Target, a sulfhydryl oxidase: MSVGPSGRKIILDENGKPCRSCNTLLDFKAVTKSATKTVADDCPPDVEQLGRSTWTFLHSVAAKYPEQASEEQQEDMRTFLRVFGNIYPCWFCAKDFRQYMEKDKPKVRTQEEFGKWLCDAHNEVNEKLGKKKFDCNLWKERWKDGWKDGRCD

Starting design, a 64-residue minibinder: QLSDAEFRRLYRAFQDFMRDFARAFRAQFGDDDDDDDNERVERRLRRIMEIYENFFFRFFGRNQ

The site is a largely helical face of the target. The binder's first helix runs from target K64 and V61, across F57 and S53, to the loop prolines P44, P45 and P89. Its second helix covers target I87, F80, M77 and D76 and reaches the loop at Y65 and P66. Nothing here is measured in a lab: the structures and the effect of each edit are all computed predictions.

The first variant is F59M, near the end of binder helix 2, where the phenylalanine lies against target Y65, P66, Q73, D76 and M77. With F59M, the binder is predicted to grip the target better than the starting design. Methionine keeps Y65, P66 and Q73 and gives up D76 and M77. A flexible nonpolar chain may settle beside the target loop more easily than a rigid ring. F59M is carried forward into the best design so far.

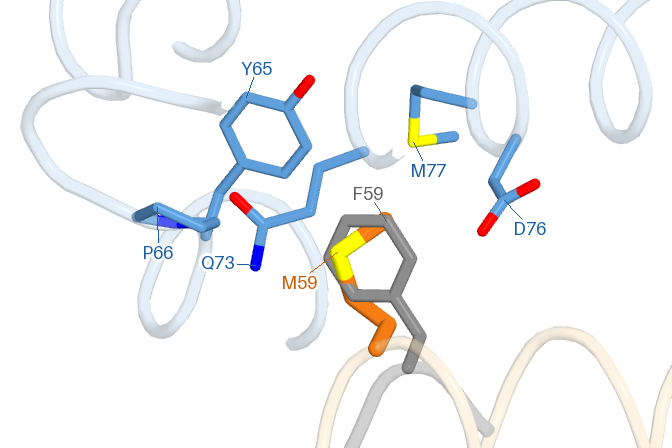
F59M with target Y65, P66, Q73, D76 and M77; the old side chain is gray, the new one orange and target residues blue. Dashes in these pictures mark polar contacts in a single prediction; the text counts only contacts that most of the models share.

F60Q changes the next residue along, a ring resting on target V61 and K64. The prediction lists its effect on binding as strongly unfavorable, so F60 stays. Glutamine only grazes K64, and binder M59 loses target Q73, although binder F55 picks up V61. The likely problem is that an amide covers the valine and the lysine's carbon chain poorly.

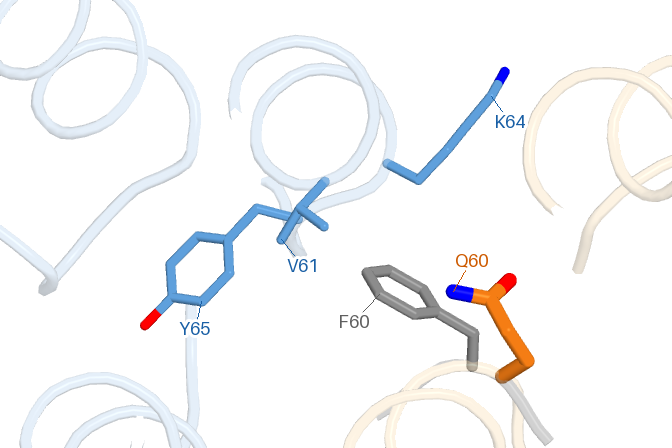
F60Q beside target V61, K64 and Y65.

D20H is on binder helix 1. The aspartate touches target P45, L50 and S53 and hydrogen bonds to Q49 and S53. The upshot for this variant is that it is expected to bind worse, and it is dropped. Histidine retains P45 and the bond to S53, but loses L50 and the bond to Q49. Its ring probably fits less well where a compact carboxylate can accept hydrogen bonds from both partners.

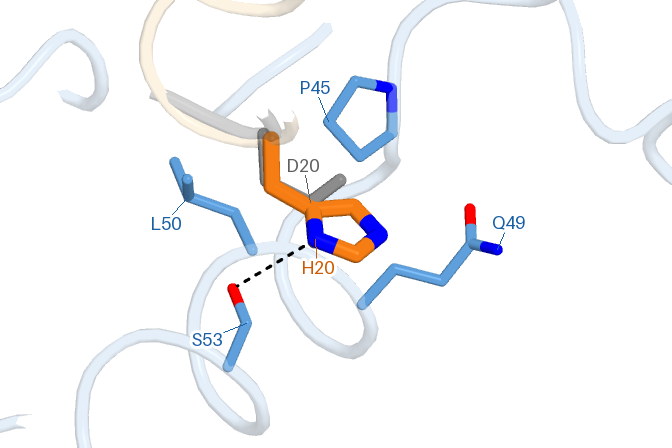
D20H with target P45, Q49, L50 and S53.

D20T replaces the same aspartate, the partner of target Q49 and S53, with a small neutral residue. The computed binding call is much weakened relative to the best design so far. Threonine still touches target P45, L50 and S53, but makes neither hydrogen bond. This suggests that filling the space is not enough, and that the polar bonds or the charge matter.

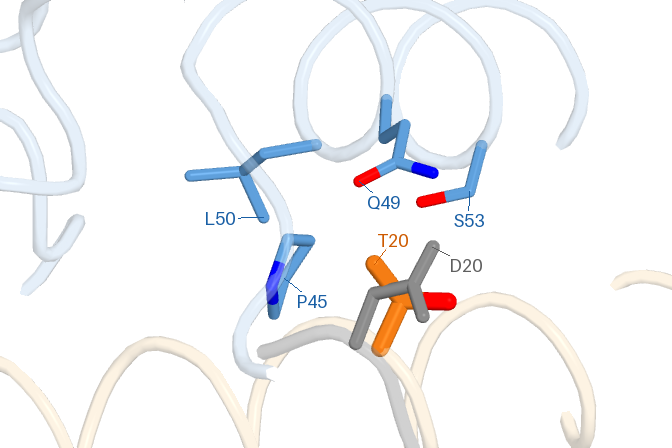
D20T among target P45, Q49, L50 and S53.

M59R returns to helix 2, where the methionine meets target Y65, P66 and Q73. With M59R, the modelled grip on the target is far worse, and M59 stays. Arginine holds on to Q73 alone. Target E72 and D76 are nearby, but any attraction to them apparently fails to pay for the lost nonpolar contact with the tyrosine and proline rings.

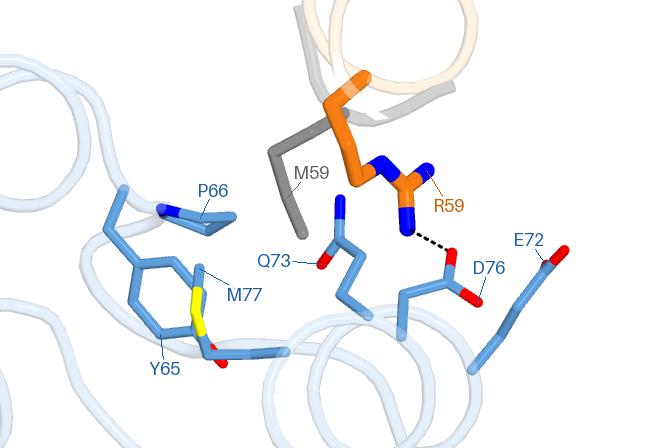
M59R with target Y65, P66, E72, Q73, D76 and M77.

A24F enlarges a helix 1 alanine that sits among target P45, L50 and P89. Its predicted effect on binding is about null, and it is not kept. The ring retains those neighbors and adds target S21, D46 and V47. Elsewhere, binder F21 gains target Y88 and binder Y52 gains target F84, while binder R9 comes near the like charge of target K64. Gains and costs may cancel, but the contacts do not settle why the wider footprint brings no benefit.

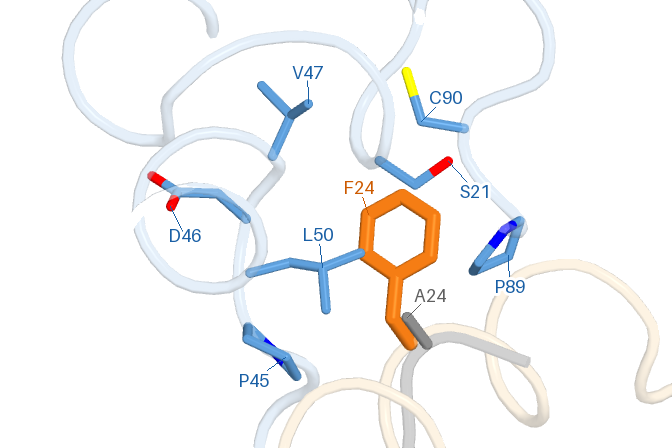
A24F with target S21, P45, D46, V47, L50 and P89.

F17Q edits the middle of helix 1, where the ring lies against target T54, F57 and F84. What it comes down to is that this variant is predicted to bind worse. Glutamine keeps T54 and F57, adds target S53 and forms a hydrogen bond to T54, but no longer reaches F84. The new bond seems a poor trade for a place among the target's aromatic rings.

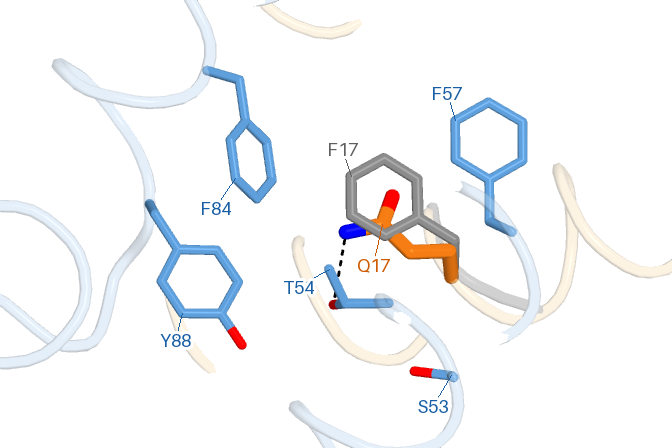
F17Q with target S53, T54, F57, F84 and Y88.

F17G removes that same side chain from its spot against target T54, F57 and F84. Here the predicted binding is greatly weakened relative to the best design so far. The binder cannot be placed reliably on the target, so there are no new contacts to read. Glycine probably leaves a cavity at the interface and may also loosen the helix.

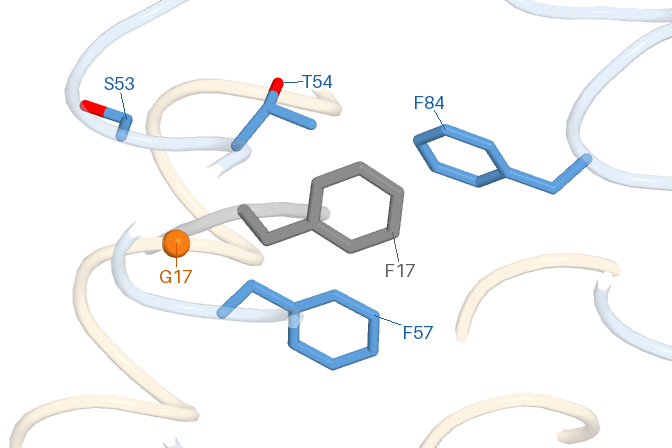
F17G with target S53, T54, F57 and F84.

D20Y puts a large aromatic residue in place of the aspartate that bonds to target Q49 and S53. With D20Y, the binder is expected to grip the target far worse. Tyrosine touches target P45 and S53, but loses L50 and both hydrogen bonds. Of the replacements at this position, only histidine keeps the bond to S53, and it suffers least, which points to that bond as important. D20 stays.

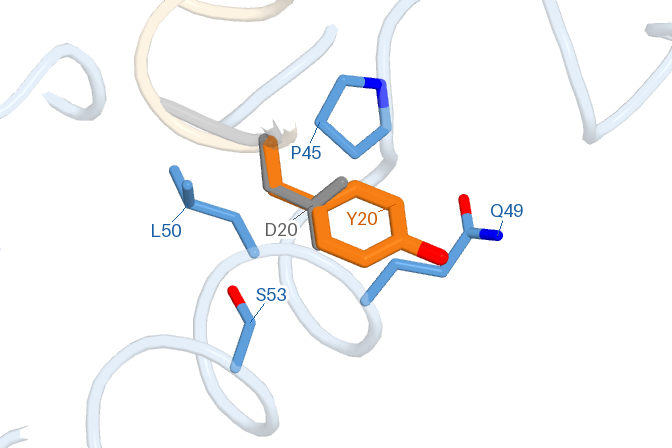
D20Y beside target P45, Q49, L50 and S53.

L2Q is in the binder's N-terminal loop, where leucine leans on target K64. The computed effect on binding is essentially null, and L2 is retained. Glutamine finds no lasting partner, and binder E6 also loses its close packing with K64. These contacts at the edge of the interface appear to contribute little.

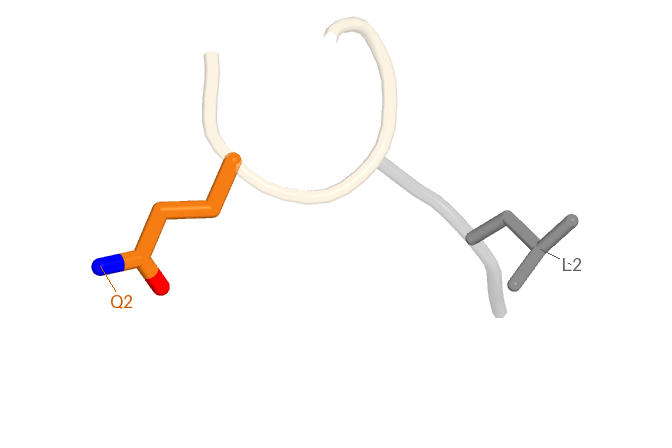
L2Q, with the old binder laid onto the new pose and no target residue near enough to draw.

F17R swaps the ring that meets target T54, F57 and F84 for a long, charged side chain. The story for this variant is that it is modelled as binding far worse. No dependable arrangement of the complex emerges. Burying a charge against aromatic, largely nonpolar surface is the likely cost. Together with glutamine and glycine, this argues for hydrophobic bulk at binder position 17.

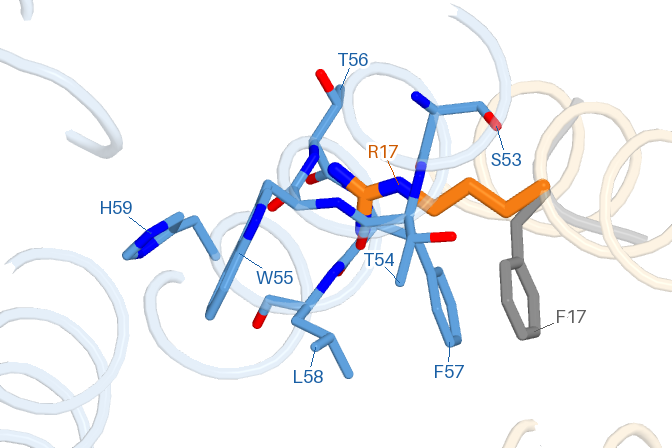
F17R laid onto the earlier design's pose, with target residues S53 through H59.

D16E lengthens a helix 1 aspartate that only brushes target S53. The predicted binding call is about unchanged relative to the best design so far, so D16 stays. Glutamate makes the same glancing contact. With the charge preserved and no new partner, the extra methylene presumably has little to do.

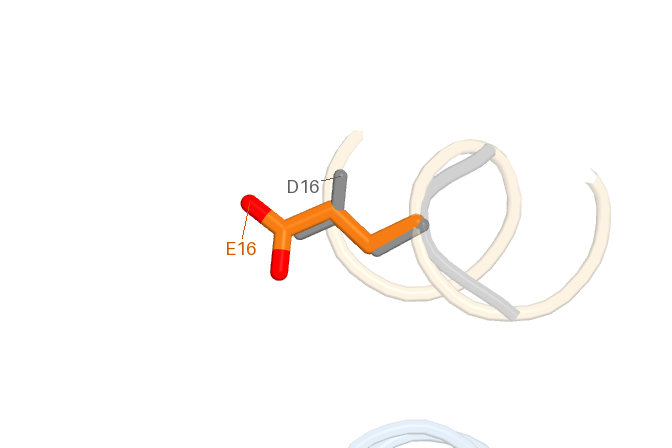
D16E, with no target residue close enough to draw.

M18K changes a helix 1 methionine that has no consistent contact with the target. With M18K, the binder is predicted to grip the target better. Lysine has no consistent contact either, but binder F21 now meets target Y88 and binder I51 meets target V83. The effect may be indirect, perhaps a small shift in how the helices sit, and the contacts at position 18 do not explain it. The best design so far now carries F59M and M18K.

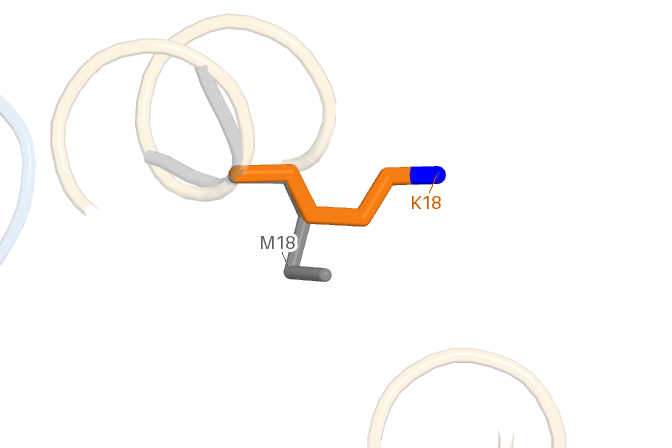
M18K, with no target residue within drawing range.

L10T shortens a helix 1 leucine that rests against target S60, V61 and K64. The prediction puts its effect on binding down as unfavorable, and L10 stays. Threonine loses V61 and only skims S60 and K64. Binder F55 gains V61, while binder M59 loses target P66. The shorter, more polar side chain probably cannot cover this patch, much as with F60Q on the other helix.

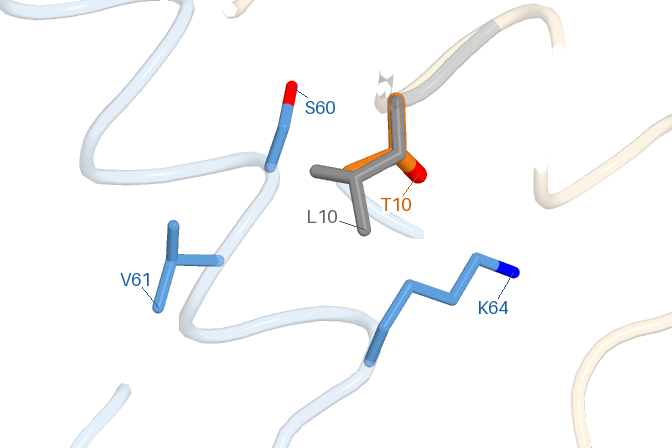
L10T with target S60, V61 and K64.

F55I is on helix 2, where the ring lies over target D76, M77 and F80. In short, this variant is expected to bind far worse, and it is set aside. Isoleucine keeps D76 and F80 but trades M77 for target T79. Binder Y52 shifts from target I87 to V83, which binder I51 loses. On helix 1, A13 gains target F57 and D20 gains a bond to target Q49, evidently without making up the difference. A branched aliphatic residue may lack the reach and flat face needed to seat helix 2.

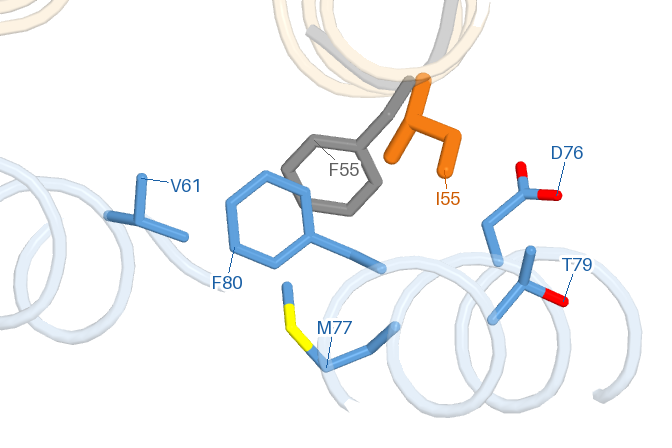
F55I with target V61, D76, M77, T79 and F80.

Y52F removes the hydroxyl from a helix 2 tyrosine that touches target F80 and I87. Computed binding is about unchanged relative to the best design so far, and Y52 is retained. Phenylalanine keeps both contacts, and binder Q28 gains a hydrogen bond to the backbone of target S21. The ring seems to do the work here, with little need for the hydroxyl.

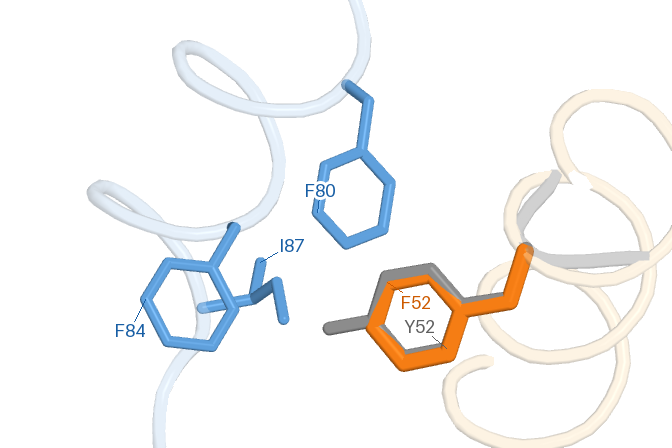
Y52F with target F80, F84 and I87.

A24D puts a carboxylate where the helix 1 alanine meets target P45, L50 and P89. With A24D, the predicted grip on the target is worse, so A24 stays. Aspartate has the same neighbors, and binder Q28 gains a hydrogen bond to target S21. Since the much larger phenylalanine is tolerated, the likely cost is a charge partly shielded from water by nonpolar residues.

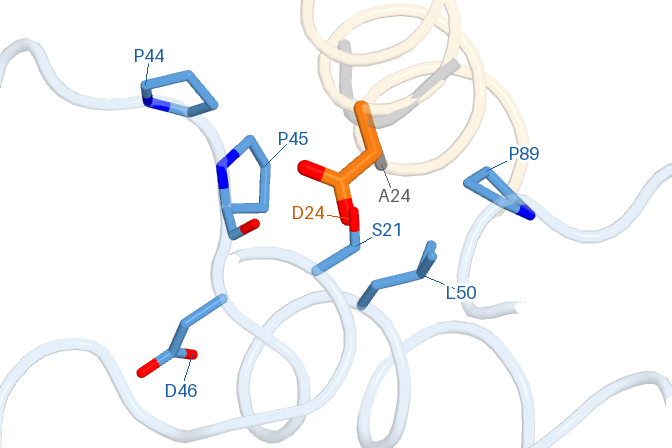
A24D with target S21, P44, P45, D46, L50 and P89.

The best design overall carries M18K and F59M. It is predicted to bind far better than the starting design, and its interface is modelled with confidence.

Final design: QLSDAEFRRLYRAFQDFKRDFARAFRAQFGDDDDDDDNERVERRLRRIMEIYENFFFRMFGRNQ

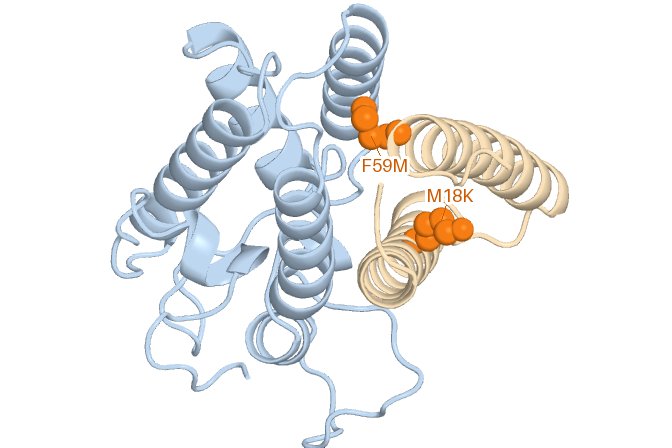
The whole final complex, with the target pale blue, the binder pale orange and the side chains changed by M18K and F59M as orange spheres.

For this target, the predictions favor two helices presenting a broad nonpolar face. They favor phenylalanine at binder position 17 against target T54, F57 and F84, at 55 against target M77 and F80, and at 60 against target V61 and K64, where binder L10 adds cover. At binder 59, beside target Y65 and P66, flexible methionine is preferred to phenylalanine. The key polar residue among those tested is binder D20, hydrogen bonded to target S53. Lysine is favored over methionine at binder 18, although it has no steady partner. Salt bridges from binder E6 to target K64 and from binder R58 to target E72 and D76 appear in the final model, but no edit tests them directly.

The predictions leave room for glutamine at binder 2, glutamate at 16 and phenylalanine at 24 or 52. They count against placing a charge on the nonpolar contacts at 17, 24 or 59, putting smaller or more polar residues at 10, 17, 55 or 60, and replacing the aspartate at 20.